The target is the sensory histidine kinase UhpB of Enterobacteriaceae, possibly a single domain of it: MYDSVRRLLGRLRPRQLDDLSLEQAVRSLMREMELESRGIVSHLDWRIDEPTLSEGQRVTLFRVCQEGLNNIVKHANASAVTLQGWQQDDRLMLVIEDDGCGLPPGSGQQGFGLAGMRERVKALGGTLAISCTHGTRVSVSLPLRSHHV

The starting binder is a nanobody: EVQLVESGGGLVEAGGSLRLSCVASGLTSSINRMAWFRQVPGQEREFVSHIVVKTGITYYADSVKGRFTISRDNAKNAMYLQMNELKPDDTAVYYCAALTRPTFDVESPSSYDFWGQGTQVTVSS

Predicted structure:
Amino acid sequence: MYDSVRRLLGRLRPRQLDDLSLEQAVRSLMREMELESRGIVSHLDWRIDEPTLSEGQRVTLFRVCQEGLNNIVKHANASAVTLQGWQQDDRLMLVIEDDGCGLPPGSGQQGFGLAGMRERVKALGGTLAISCTHGTRVSVSLPLRSHHV
Amino acid sequence: EVQLVESGGGLVEAGGSLRLSCVASGLTSSINRMAWFRQVPGQEREFVSHIVVKTGITYYADSVKGRFTISRDNAKNAMYLQMNELKPDDTAVYYCAALTRPTFDVESPSSYDFWGQGTQVTVSS
């Protein structure tokens, strides 16, 4: 019962977005992950014009940040992380990168939501790519305007 | 505006070492990432290494990994490339570059806004 309810609630809008801008919610998330106390140097570079975002885009970008940061904290053994959000041409861009050892085998495939995040991004007409050659770099591109009529 | 000045190039025997320096001036607070590229005449500029300014995350081309070390000195607004175990194939003009905007393709020369004049590195056999 509790796990089933929790899964349904996880598909809903994050509570953080009720009272915060997306940037504020992401910044709060980075503080809650206790990166500094874990010895992880962090930086947020946020250049997204939020009034241009749909609610689905706001929720999806937040969940990608949450999942990416969770993976870094739990698996990457990283000493630093950079999170960048920006707009270029007609697309929304997000990059999360760290200097860790990459994702453990199987954890990103079956585990904490990367497959789910890729599908959510794809449903919005975007792409999610992961590179693990020099740490982990998660890259998301979404169309700025969605024509899902 | 950002200006970049490289130094430290020269002639060295194979197996030797050099340390390149790049000093940044101007609007240095806007720099997101600094990089080293190299170019052999008649060829395109080749990515060598870069460093994320705010976090210190470093990246290396496979051809130099383990031999080259990029570092930065915040107090001097300087970036360094320590080049060890040099090979004749490392002979090139080395360029310092800076990026002030986020981008996906951080290893492409076309992504970088500002460039130094270059410093020649020649590795004799």

The site lies mostly on the target's strands. It includes a polar stretch around H43, T82 and Q84, acidic residues from E97 to D99, basic R47 and R137, and a hydrophobic patch of W86, M93 and V95.

All structures and binding outcomes here are computed predictions, not experimental measurements. Numbering is sequential along each chain. Each trial modifies the template, meaning the best design so far.

## Trial 1: R33N, I57R

Binder R33, in CDR1, forms a salt bridge with target E97 but sits near the like-charged R137. I57, in CDR2, rests against target A80, V81, D98 and D99. What happens with R33N and I57R?

Result: The variant scores below the template and has no reliable pose. Losing the salt bridge or the isoleucine's fit could be responsible.

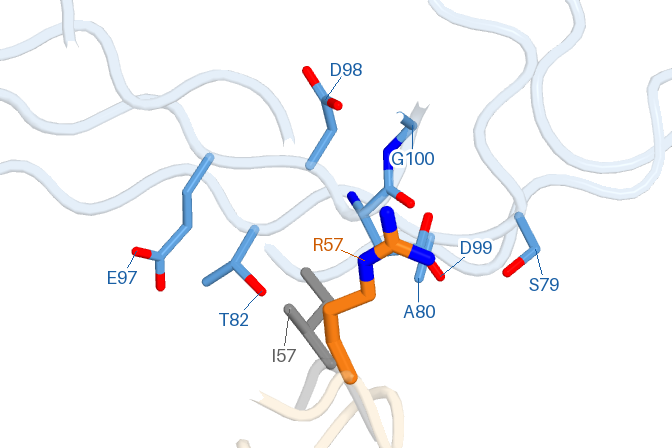
I57R is overlaid on the template's pose near target A80, D98 and D99, with the old side chain gray, the new one orange and target residues blue. Only one of the repeated predictions is pictured each time, with dashes for its possible hydrogen bonds; the text goes by what most predictions agree on, which may be fewer bonds.

## Trial 2: N32E, R33T

Binder N32 hydrogen-bonds to target D45, while its neighbour R33 pairs with target E97. How do N32E and R33T fare?

Result: They are predicted to diminish binding, and the binder's placement is uncertain. Adding negative charge while removing positive charge probably suits this acidic neighbourhood poorly.

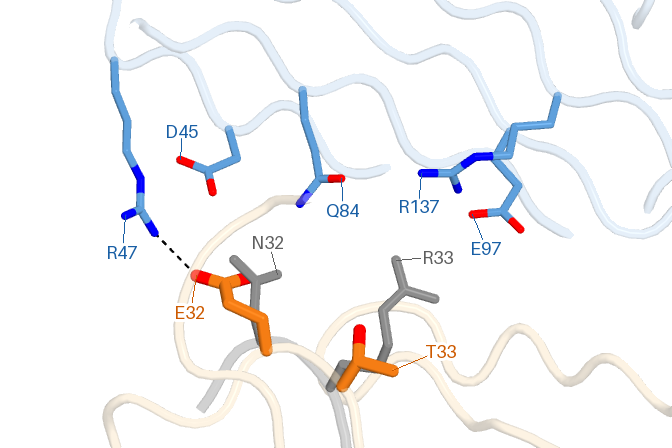
N32E and R33T appear with target D45, R47, E97 and R137.

## Trial 3: Y59L, F104W

Binder Y59 hydrogen-bonds to target E97 and touches H134. F104, in CDR3, covers the hydrophobic patch and makes a backbone hydrogen bond to target R137. What do Y59L and F104W do?

Result: The prediction is about level, so the template stays. L59 only grazes H134. W104 keeps the backbone bond and lies against target M93 and S139 through S141, leaving W86 and V95. Both replacements may be tolerated, or their effects may cancel.

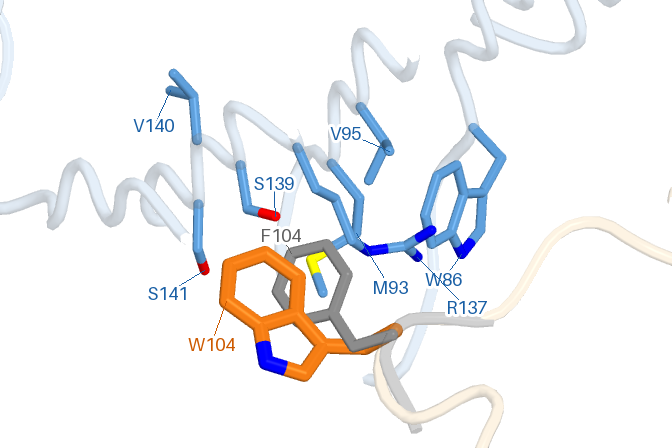
F104W is shown with target W86, M93 and S139.

## Trial 4: K54T

Binder K54, in CDR2, leans on target H43. Does shortening it with K54T matter?

Result: The variant comes out ahead in the prediction and becomes the template. T54 also leans on H43, so contacts do not explain the gain. A compact, neutral side chain may simply be easier to accommodate.

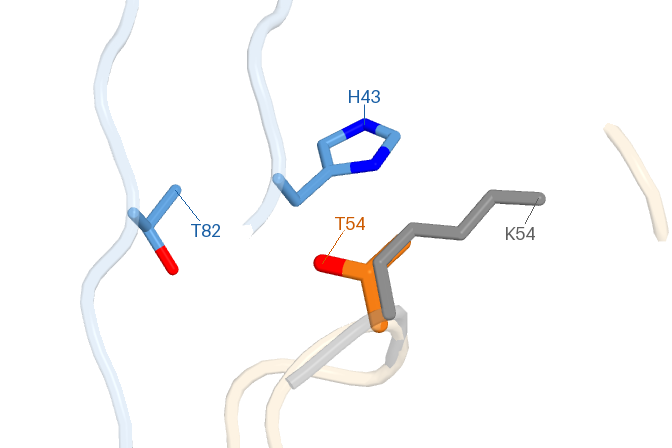
K54T is shown beside target H43 and T82.

## Trial 5: T55R, F104W

Binder T55 touches target H43 and hydrogen-bonds to T82, while F104 occupies the hydrophobic patch. What follows from enlarging both with T55R and F104W?

Result: A large predicted loss follows, with no dependable pose. Since W104 appeared in the level variant of trial 3, suspicion falls on R55, which may be too long for the threonine's niche.

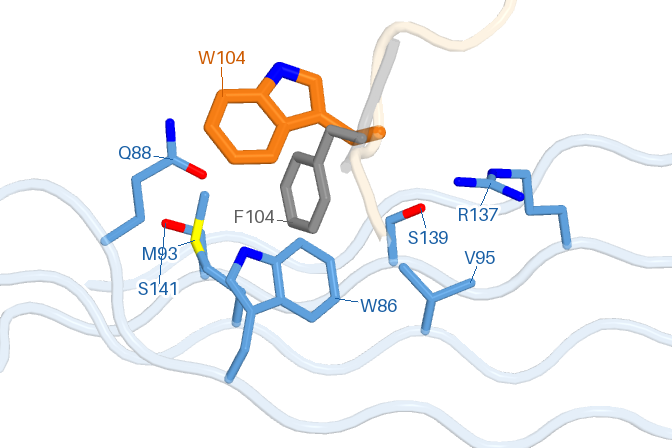
F104W is overlaid on the template's pose near target W86, M93 and V95.

## Trial 6: T55Y, I57K

Binder T55 bonds to target T82, and I57 lies along A80, V81 and the acidic stretch. How does the site receive the ring of T55Y and the positive charge of I57K?

Result: The pair scores far below the template and cannot be placed with confidence. Tyrosine may crowd T82, and lysine may fit less snugly than isoleucine despite the nearby acids.

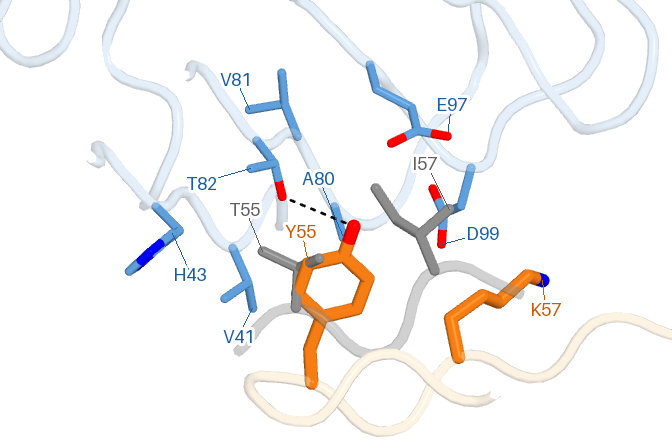
T55Y and I57K appear with target H43, T82, E97 and D99.

## Trial 7: R33K, T55R

Binder R33 pairs with target E97, and T55 sits against target H43 and T82. What comes of the charge-preserving R33K together with T55R?

Result: This variant falls far behind in the prediction, its pose unresolved. R55 is again a suspect, though lysine may also fail to reproduce arginine's reach at position 33.

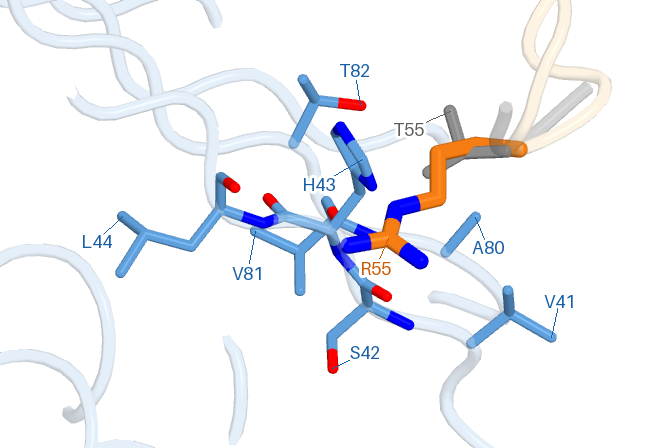
T55R is overlaid on the template's pose near target S42, H43 and T82.

## Trial 8: T55R, F104L

Binder T55 supplies a hydrogen bond to target T82, and F104 spreads across target W86, M93 and V95. What if T55R accompanies the smaller, still hydrophobic F104L?

Result: Predicted binding drops sharply, and no clear pose emerges. Every variant containing R55 has fared badly, which implicates it without isolating it.

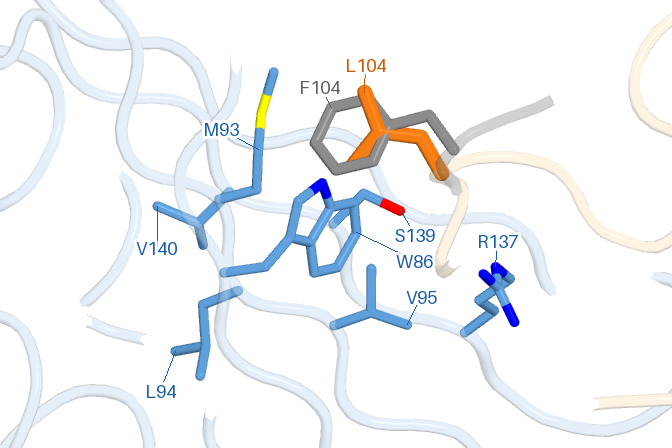
F104L is shown with target W86, M93 and V95.

## Trial 9: P102G

Binder P102, in CDR3, nestles against target R47, Q84 and W86. What does removing its ring with P102G do?

Result: It is predicted to diminish binding greatly, leaving no trustworthy pose. Glycine probably sacrifices both the ring's contact surface and its restraint on the loop.

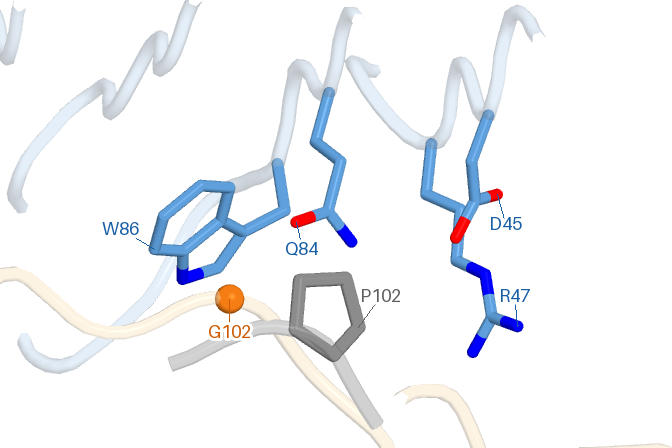
P102G appears with target R47, Q84 and W86.

## Trial 10: T54K, T100S

Binder T54 contacts target H43, while T100 just brushes target R47. Where do T54K and T100S leave the design?

Result: It scores below the template. K54 and S100 keep those contacts, but binder N32 and P102 both lose their hold on target Q84. Undoing trial 4 could account for the loss, so the effect of S100 is unclear.

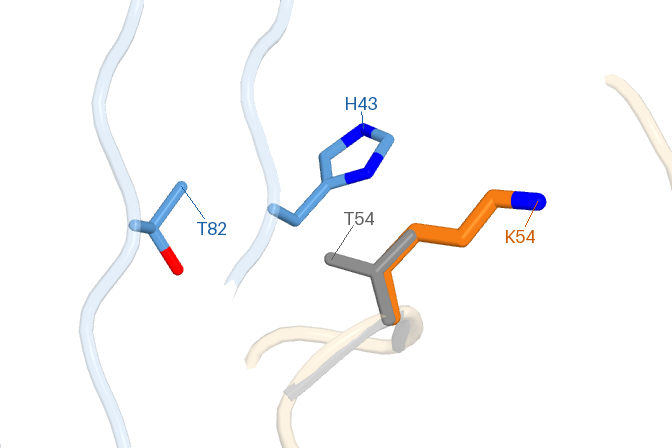
T54K is shown beside target H43 and T82.

## Trial 11: N32L, R101K

In the template, binder N32 hydrogen-bonds to target Q84, and R101 skims target R47. What is the effect of N32L with R101K?

Result: They bring a predicted gain, and both enter the template. L32 lightly touches target D45, R47 and Q84, K101 has no consistent partner, and binder P102 loses contact with Q84. These contacts do not explain the improvement.

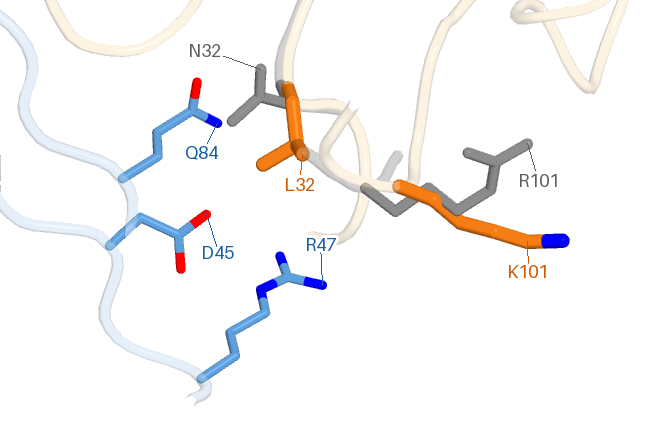
N32L and R101K appear with target D45, R47 and Q84.

## Trial 12: L32N, T54K

Binder L32 sits loosely by target D45, R47 and Q84, and T54 rests on H43. What happens when L32N and T54K restore the starting residues?

Result: The variant comes out far behind in the prediction. Yet N32 regains its bond to Q84, K54 still meets H43, and binder Y59 gains contact with target H134. The contacts offer no explanation, though the result agrees with the earlier preference for T54.

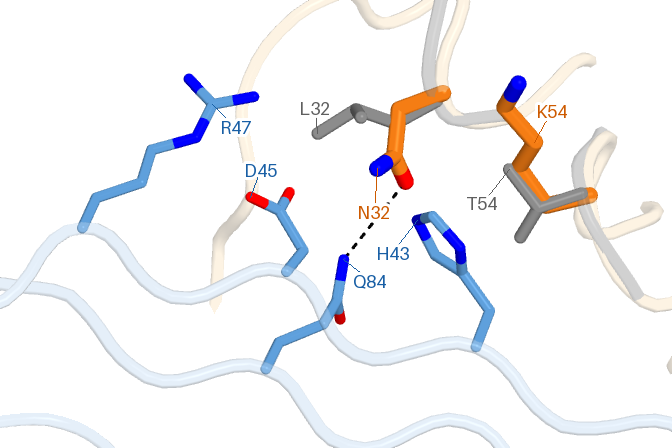
L32N and T54K appear with target H43, D45, R47 and Q84.

## Trial 13: V52S

Binder V52, in CDR2, makes only glancing contact with target T82 and E97. How does the polar replacement V52S fare beside these polar residues?

Result: The predicted loss is large, and the pose becomes uncertain. Such light contact hardly accounts for it, so valine may instead support the shape of CDR2.

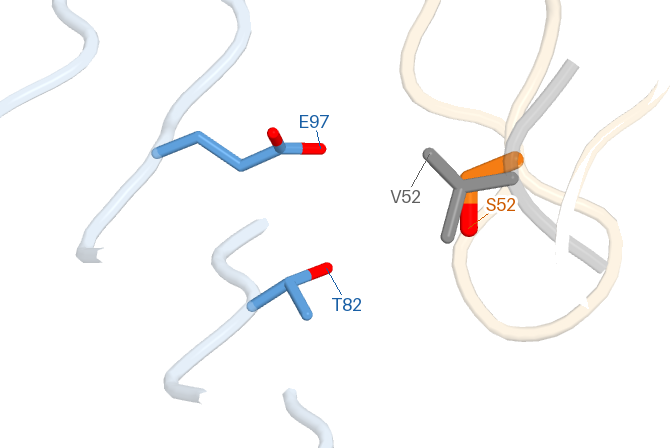
V52S is shown with target T82 and E97.

## Trial 14: F104S

Binder F104 spans the hydrophobic patch and target S139 through S141, with a backbone bond to R137. What does the small, polar replacement F104S change?

Result: The design scores below the template. S104 scarcely reaches W86, M93 and R137, and the backbone bond is gone. Serine probably leaves too much of the patch uncovered.

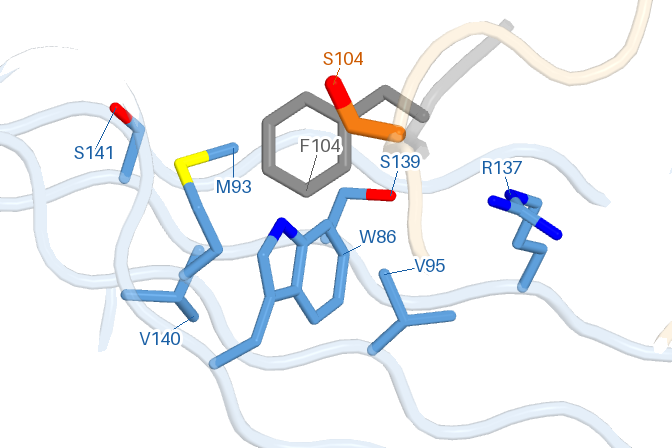
F104S appears with target W86, M93, V95 and R137.

## Trial 15: P102I

Binder P102 now rests against target R47 and W86. What happens when P102I puts a branched hydrophobic side chain there?

Result: Binding is predicted to fall steeply, with no settled pose. Since glycine and isoleucine both lose, proline's particular shape and backbone constraint probably matter more than hydrophobic bulk.

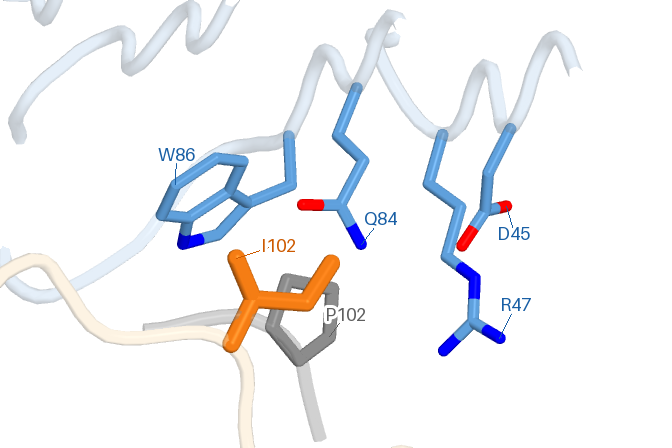
P102I is shown with target R47, Q84 and W86.

## Trial 16: F104L, V106N

Binder F104 covers the hydrophobic patch, and V106 lies against target R137. How do F104L and V106N perform together?

Result: They are predicted to boost binding, and the template takes both. L104 keeps W86, M93 and the backbone bond to R137, while N106 only grazes R137. Binder R33 gains a hydrogen bond to target Q84 and is no longer close to R137, although binder T103 loses its backbone bond to R137. Reduced charge repulsion may contribute, but neither replacement can be credited alone.

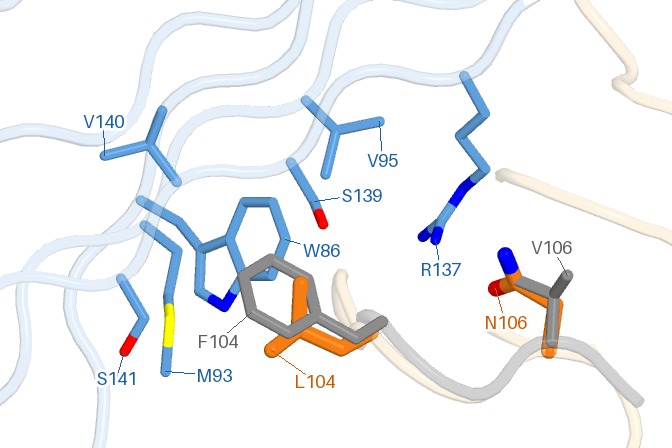
F104L and V106N appear with target W86, M93 and R137.

## The final design

The best design carries N32L, K54T, R101K, F104L and V106N. It scores far above the starting nanobody, and its interface is predicted with confidence.

Its sequence is: EVQLVESGGGLVEAGGSLRLSCVASGLTSSILRMAWFRQVPGQEREFVSHIVVTTGITYYADSVKGRFTISRDNAKNAMYLQMNELKPDDTAVYYCAALTKPTLDNESPSSYDFWGQGTQVTVSS

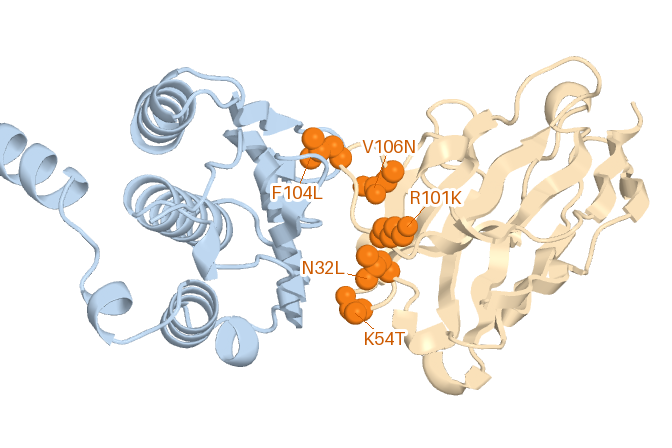
The final complex shows the target in pale blue and the binder in pale orange, with side chains that differ from the start as orange spheres.

The predictions favor a binder that meets the target's polar residues with R33, which pairs with E97 and hydrogen-bonds to Q84, and with compact CDR2 side chains. These are T54 against target H43, T55 bonded to T82, and I57 along A80, V81 and the acidic stretch, with V52 probably supporting the loop. Binder Y59 and framework K65 add hydrogen bonds to target E97 and H134 respectively, though neither is tested alone.

In CDR3, the predictions favor proline at 102 against target R47 and W86, and a hydrophobic residue at 104 against W86 and M93. That residue need not be aromatic. Binder L32, K101, L104 and N106 are each supported only as part of a pair.

The clearest things to avoid for predicted binding are lysine at 54, serine at 52 or 104, and replacing P102. Paired replacements also argue against bulky residues at 55, positive charges at 57, and giving up R33.